# Designing a minibinder against dihydrofolate reductase

The target is dihydrofolate reductase from a Rhodobiaceae bacterium: MKLDISIILARSSNNVIGHKNKLPWNIPGDLKYYKKVTMGKPIIMGRITHESIGKVLPGRLNIIVTKNHNYKKDDCIVVNTVDQALAVAKEFVKKNKLHEIFVIGGVQIYKSTMEDATKVYLTEVHKDYEGDKVIDSFDSNEWKEISRTYNAKSINEDSDYSFVILKRIKA

The starting design is a 72-residue minibinder: ESEVFKIVLDDAEAILFPEERAEFFAAAKALEDLMDSGEIPKEDAEKILLSLARKDFQKMQALYYGGLASDQ

In silico complex, binder last:
Amino acid sequence: MKLDISIILARSSNNVIGHKNKLPWNIPGDLKYYKKVTMGKPIIMGRITHESIGKVLPGRLNIIVTKNHNYKKDDCIVVNTVDQALAVAKEFVKKNKLHEIFVIGGVQIYKSTMEDATKVYLTEVHKDYEGDKVIDSFDSNEWKEISRTYNAKSINEDSDYSFVILKRIKA
Amino acid sequence: ESEVFKIVLDDAEAILFPEERAEFFAAAKALEDLMDSGEIPKEDAEKILLSLARKDFQKMQALYYGGLASDQ
Repeated sequence: MKLDISIILARSSNNVIGHKNKLPWNIPGDLKYYKKVTMGKPIIMGRITHESIGKVLPGRLNIIVTKNHNYKKDDCIVVNTVDQALAVAKEFVKKNKLHEIFVIGGVQIYKSTMEDATKVYLTEVHKDYEGDKVIDSFDSNEWKEISRTYNAKSINEDSDYSFVILKRIKA
Repeated sequence: ESEVFKIVLDDAEAILFPEERAEFFAAAKALEDLMDSGEIPKEDAEKILLSLARKDFQKMQALYYGGLASDQ
């Protein structure tokens, strides 16, 4: 069975993904896309990410990774390792005849899952921003761009942006 | 009829959670009523709506992408 372990993120032209624990831009169109591609699927996140959200994201199996064995949260699955999170997510997708697991952050969870990731949903925000969190470029020998959709900003958006899908090339 | 209201309300319907969406629509309706009664100019109602939308949508971005921006 072909299974994708997908990372979803947005970054600026200068690779910024955050500043002072938030995104420096406002792009509702990216939130619509995020909701669309993740809906109905398991989403893996760290405890800090979940606490920043403050809610269980509706319509998706929320899986929280924390080293705190006493951490509990209603309507979520709490696990202690990334491997446990992936095992839970894999069982869920098998049971529900799905083929995709999402990793939604934070930075440590992305780092821990990058070697397992098969797909990246990358929103390129077409502007430079000041930021204290960045992400490395995706190596073109390792990742192939399979889709790109350009969006001009609306009156309610800060920048033009592109939805890019990268697929891992088997090494 | 305001294109700004149309765009912003469409965005809010798509991305806000039900409770936050209901609150936003109530605020947008109040702005529409003030605009329709002449109590505030259309341009001011639109600026206020955009400002309210930005606040709520930045909060939603923090909910969806907060882990990107945080250390954990």

The site on the target includes a hydrophobic patch around L9, L23, L31 and Y34, with acidic D30 among them. Bordering it are the N21–N26 loop, the I155–D158 loop and lysines K32, K35 and K55. The binder approaches mainly with its first and third helices.

All structures and binding outcomes here are computed, not measured. Each mutant is built from the best design so far and compared with it. Substitutions always refer to the binder.

## 1. I15→K/Y65→M

Binder I15, in helix 1, rests against target P28, L31 and K32. Y65, in helix 3, nestles among target L9, A10, L23, L31 and Y34 and hydrogen-bonds to D30. Would I15→K/Y65→M disrupt binding?

Prediction: Yes, binding suffers.

K15 finds polar partners in target S154 and E157 but leaves L31 and K32, while binder D11 loses its salt bridge to K32. M65 no longer reaches target L9, A10 or D30. Either substitution could be responsible.

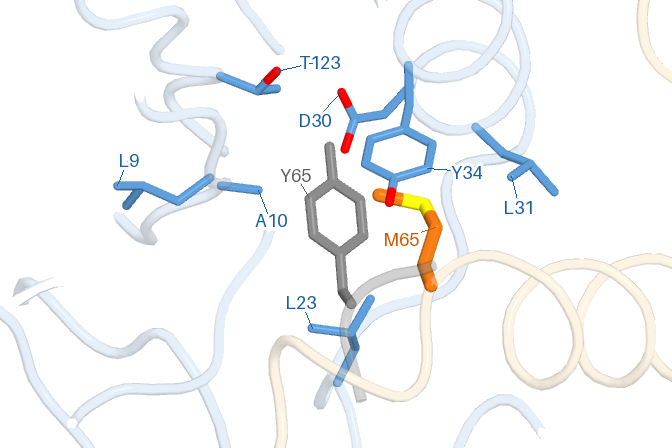
Y65→M near target L9, D30 and Y34, with the old side chain in gray, the new one in orange and target residues in blue. Here and below, any dashes link polar atoms that lie close in one sampled model; the text counts only contacts that most of the models share.

## 2. F17→V/R54→H

Binder loop residue F17 lies against target K55 and L57. R54, in helix 3, contacts target N26 and forms a salt bridge with D158. How does F17→V/R54→H rate as a modification?

Prediction: Harmful, most likely.

V17 only grazes target K55, and H54 keeps N26 without the salt bridge. Both side chains are smaller, so lost reach is a plausible cause.

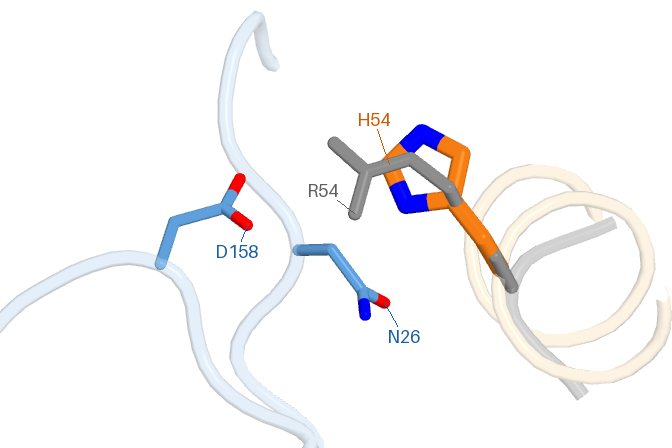
R54→H beside target N26 and D158.

## 3. I7→E/G67→I

Binder I7, in helix 1, touches target I155. G67, in helix 3, makes a backbone hydrogen bond with target V107. Does I7→E/G67→I raise, lower or preserve binding?

Prediction: It lowers binding.

E7 trades hydrophobic contact for a hydrogen bond to target S154. I67 loses the V107 bond, perhaps because a branched side chain prevents so close an approach.

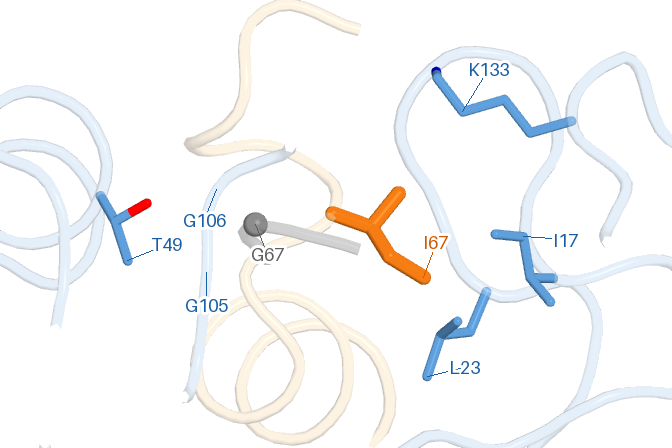
G67→I with target I17, T49, G105 and G106.

## 4. Q58→M

Binder Q58, in helix 3, leans on target N26. Would Q58→M disrupt binding?

Prediction: No, it enhances binding.

M58 keeps target N26 and adds W25. A flexible, nonpolar side chain probably settles against this loop better than an amide does. This mutant becomes the best design so far.

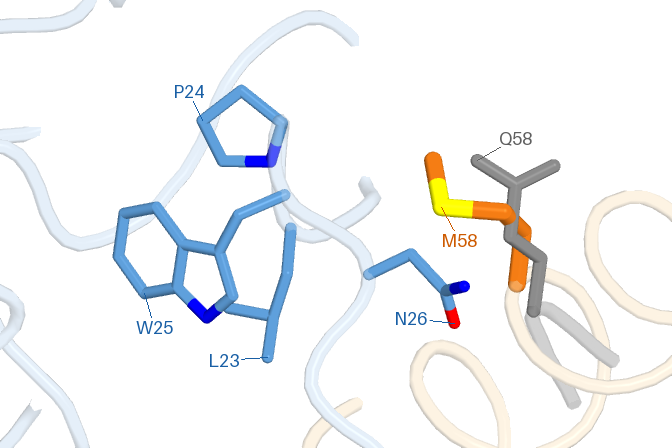
Q58→M beside target W25 and N26.

## 5. Q61→S/D71→S

Binder Q61, in helix 3, touches target L23 and L31 and hydrogen-bonds to the backbone of W25 and I27. D71, in the tail, pairs with target K133. How does Q61→S/D71→S rate?

Prediction: Neutral, most likely.

S61 still touches both leucines, but the hydrogen bonds and salt bridge disappear. They may contribute little beyond what water would supply. The pair is not carried forward.

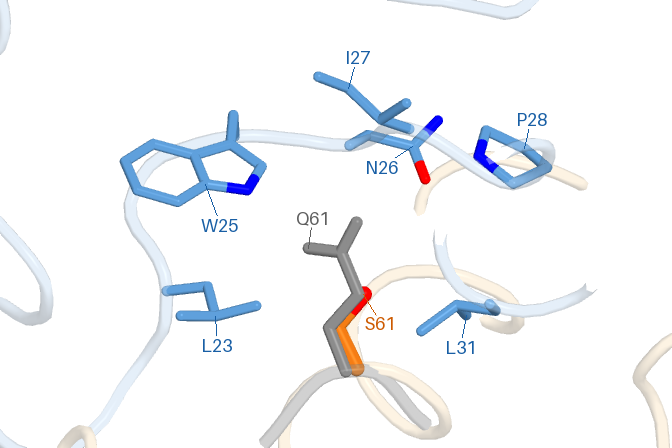
Q61→S with target L23, W25, I27 and L31.

## 6. A14→Y/L68→F

Binder A14, in helix 1, sits against target K32, with a backbone hydrogen bond to K35. L68, in helix 3, contacts target L9 and Y110. Does A14→Y/L68→F raise, lower or preserve binding?

Prediction: It lowers binding sharply.

The binder can no longer be placed reliably, so there are no new contacts to interpret. One or both rings may be too large for the available space.

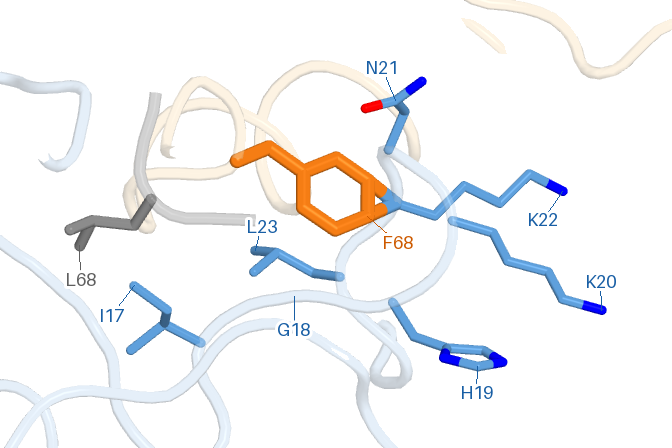
L68→F with the target stretch from I17 to L23.

## 7. V8→Y/L50→I

Binder V8, in helix 1, touches target N156, while L50, in helix 3, touches I155 and N156. Would V8→Y/L50→I disrupt binding?

Prediction: Yes, binding weakens.

Y8 stays on target N156, but I50 has no consistent partner. Binder F57 also loses N156, and M58 loses W25. The pair seems to disturb the fit along helix 3.

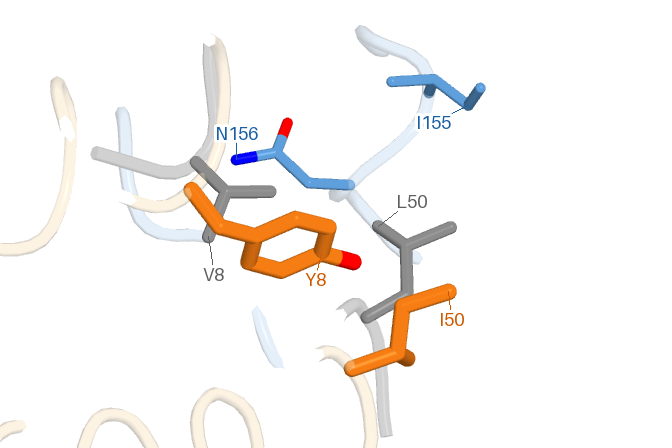
V8→Y/L50→I beside target I155 and N156.

## 8. L63→I/S70→Y

Binder L63, in helix 3, meets target I53, and tail residue S70 brushes N21 and K133. How does L63→I/S70→Y rate?

Prediction: Probably neutral.

I63 retains target I53. Y70 lies against target N21 and hydrogen-bonds to its backbone, but added contact from a possibly mobile tail may be worth little. Neither substitution is kept.

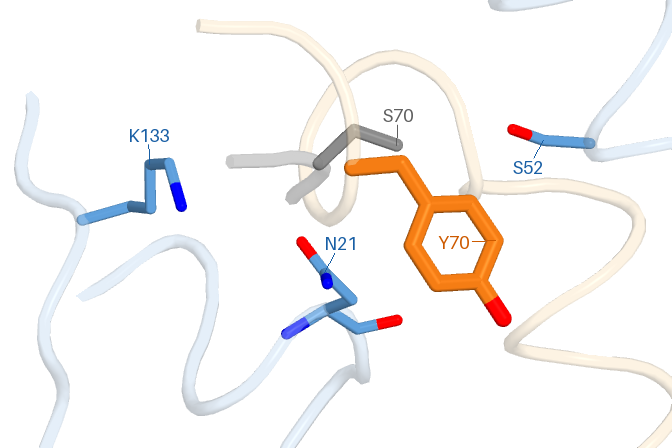
S70→Y near target N21, S52 and K133.

## 9. L63→S/Y65→M

Binder L63 touches target I53, while Y65 occupies the hydrophobic patch and bonds to D30. Does L63→S/Y65→M raise, lower or preserve binding?

Prediction: It roughly preserves binding.

S63 still meets target I53, but M65 holds only L23. The contacts do not explain this tolerance. It does cast suspicion on I15→K in mutant 1, although the backgrounds differ. The best design so far stands.

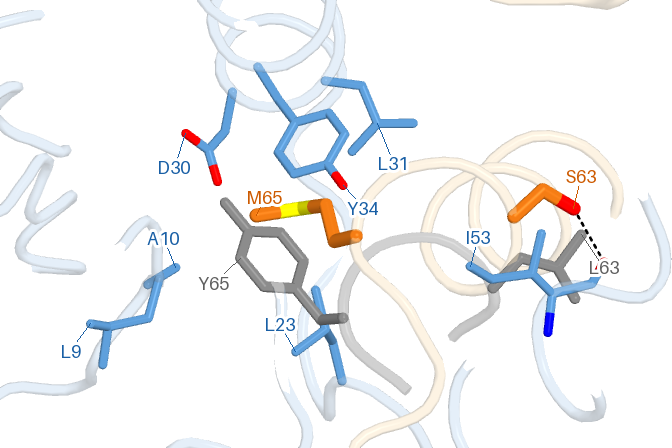
L63→S/Y65→M with target L23, D30, Y34 and I53.

## 10. L68→D

Binder L68 sits against target L9 and Y110. Would L68→D disrupt binding?

Prediction: Yes, binding is disrupted.

The binder shifts, leaving D68 against target K133 with a backbone hydrogen bond to T49. A carboxylate is costly to bury, which probably drives it away from leucine's hydrophobic neighbors.

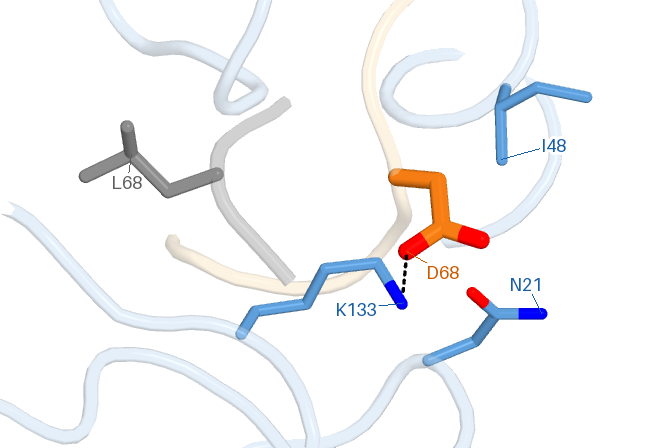
L68→D near target N21, I48 and K133, with the old binder overlaid on the new pose.

## 11. Y65→D

Binder Y65 sets its ring in the hydrophobic patch and hydrogen-bonds to target D30. How does Y65→D rate?

Prediction: Most likely harmful.

D65 instead meets target K22 and the backbone of L23, and binder Y64 and L68 lose contact with target L57 and Y110, respectively. Unlike methionine, aspartate would bring a negative charge into greasy surroundings near target D30, a likely reason for the loss.

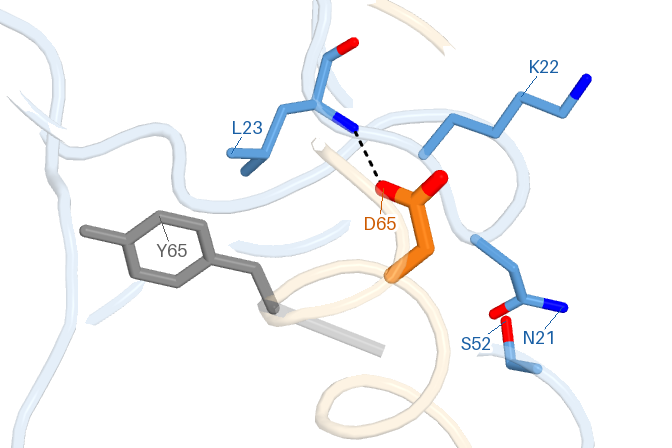
Y65→D near target K22 and L23, with the old binder overlaid on the new pose.

## 12. R54→S

Binder R54 lies along target N26 and pairs with D158. Does R54→S raise, lower or preserve binding?

Prediction: It lowers binding by a wide margin.

S54 scarcely reaches target N26, the salt bridge is gone, and binder F57 loses target N156. Serine removes both charge and bulk, so this mutant cannot tell us which matters more.

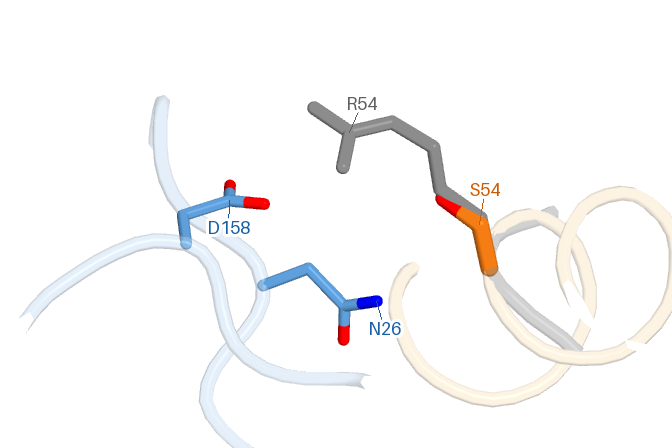
R54→S beside target N26 and D158.

## 13. L63→V/A69→I

Binder L63 contacts target I53. A69, late in helix 3, only skims target I17, G18, N21, K22 and K133. Would L63→V/A69→I disrupt binding?

Prediction: No, binding improves.

V63 keeps target I53, while I69 fits snugly against I17, G18, N21, K22 and L23. Filling that space is the likelier source of the gain, though neither substitution is tested alone. Both join the best design so far.

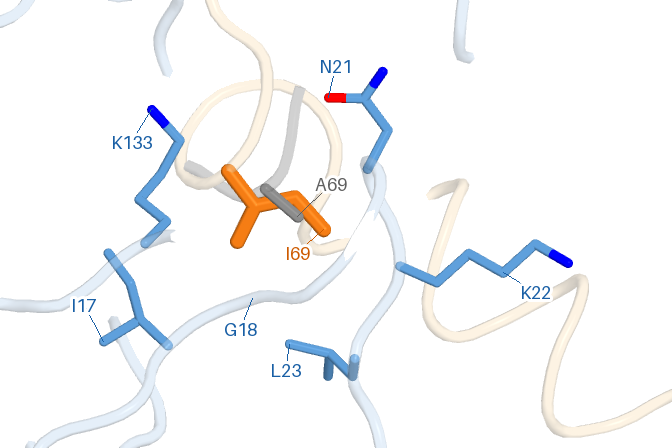
A69→I with target I17, G18, N21, K22 and L23.

## 14. M58→F

Binder M58 rests on target W25 and N26. How does M58→F rate?

Prediction: Harmful, in all likelihood.

F58 touches the same residues, so the contacts offer no explanation. A rigid ring may adapt to the loop less well than methionine.

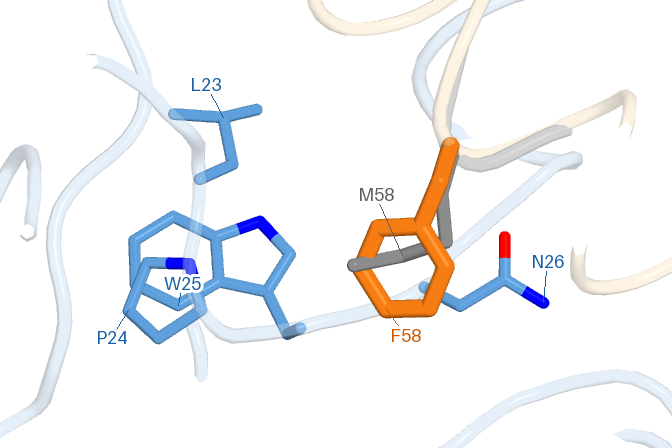
M58→F beside target W25 and N26.

## 15. Q61→S/A62→K

Binder Q61 touches target L23 and L31 and bonds to the W25 and I27 backbone. Its neighbor A62 has no regular target partner. Does Q61→S/A62→K raise, lower or preserve binding?

Prediction: It raises binding.

S61 keeps only target L23, K62 brushes N21 and S52, and binder F17 gains target P58. These contacts do not clearly account for the gain. Q61→S also appears in neutral mutant 5, which hints at a role for K62 without isolating it. Both substitutions are carried forward.

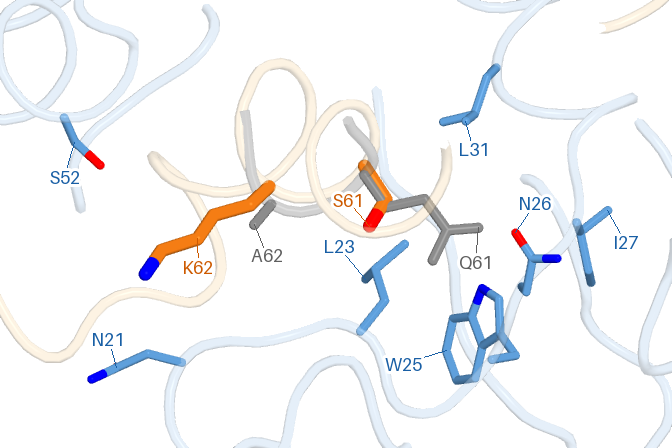
Q61→S/A62→K with target N21, L23, W25, I27 and S52.

## 16. R54→L

Binder R54 still contacts target N26 and forms its salt bridge with D158. Would R54→L disrupt binding?

Prediction: No, binding looks undisturbed.

L54 keeps target N26 without the salt bridge, and binder M58 picks up target L23. Given serine's result, bulk against N26 seems more important than charge. Histidine also keeps that contact, but its loss in mutant 2 could come from F17→V. The design retains R54.

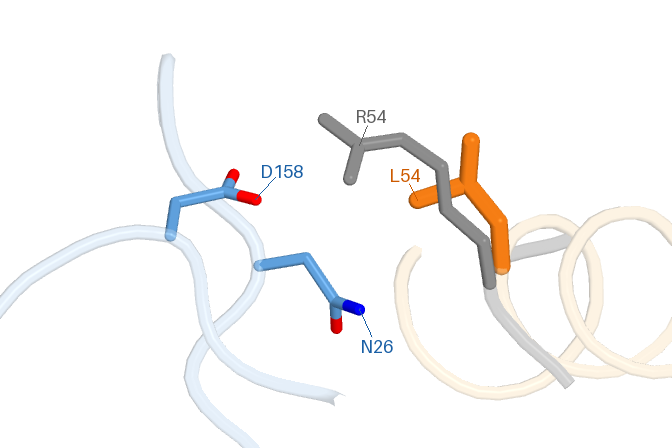
R54→L beside target N26 and D158.

## What this target wants

The best design overall is mutant 15, which carries Q58→M/Q61→S/A62→K/L63→V/A69→I: ESEVFKIVLDDAEAILFPEERAEFFAAAKALEDLMDSGEIPKEDAEKILLSLARKDFMKMSKVYYGGLISDQ

It is predicted to bind far better than the starting design, with a confidently modelled interface.

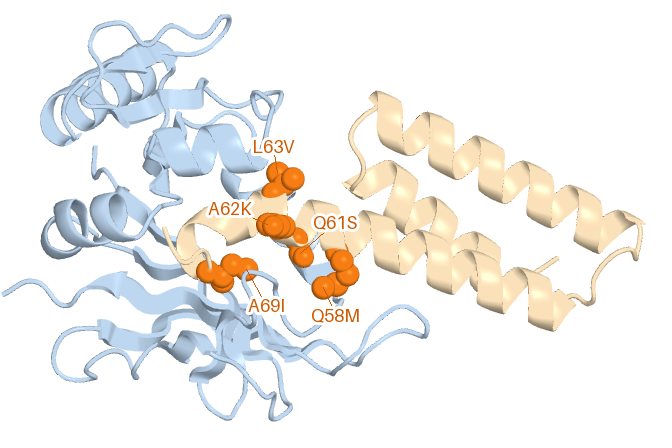
The final complex, with the target in pale blue, the binder in pale orange and side chains that differ from the start as orange spheres.

The predictions favor a largely nonpolar face on binder helix 3. Y65 and L68 occupy the target's hydrophobic patch, flanked by Y64 against target Y34 and L57. Flexible methionine suits binder position 58, isoleucine appears to suit 69, and 54 needs enough bulk to reach target N26, whether from arginine or leucine. Position 63 is forgiving, and serine at 61 does well alongside lysine at 62.

Around that core, the predictions favor keeping binder I7, V8 and L50 against target I155 and N156, A14 and I15 against K32, F17 against L57, and G67 unchanged. That evidence is softer because it comes from paired substitutions.

The changes to avoid, by these predictions, are aspartate at binder position 65 or 68, serine at 54, phenylalanine at 58, and aromatic rings at 14 and 68 together.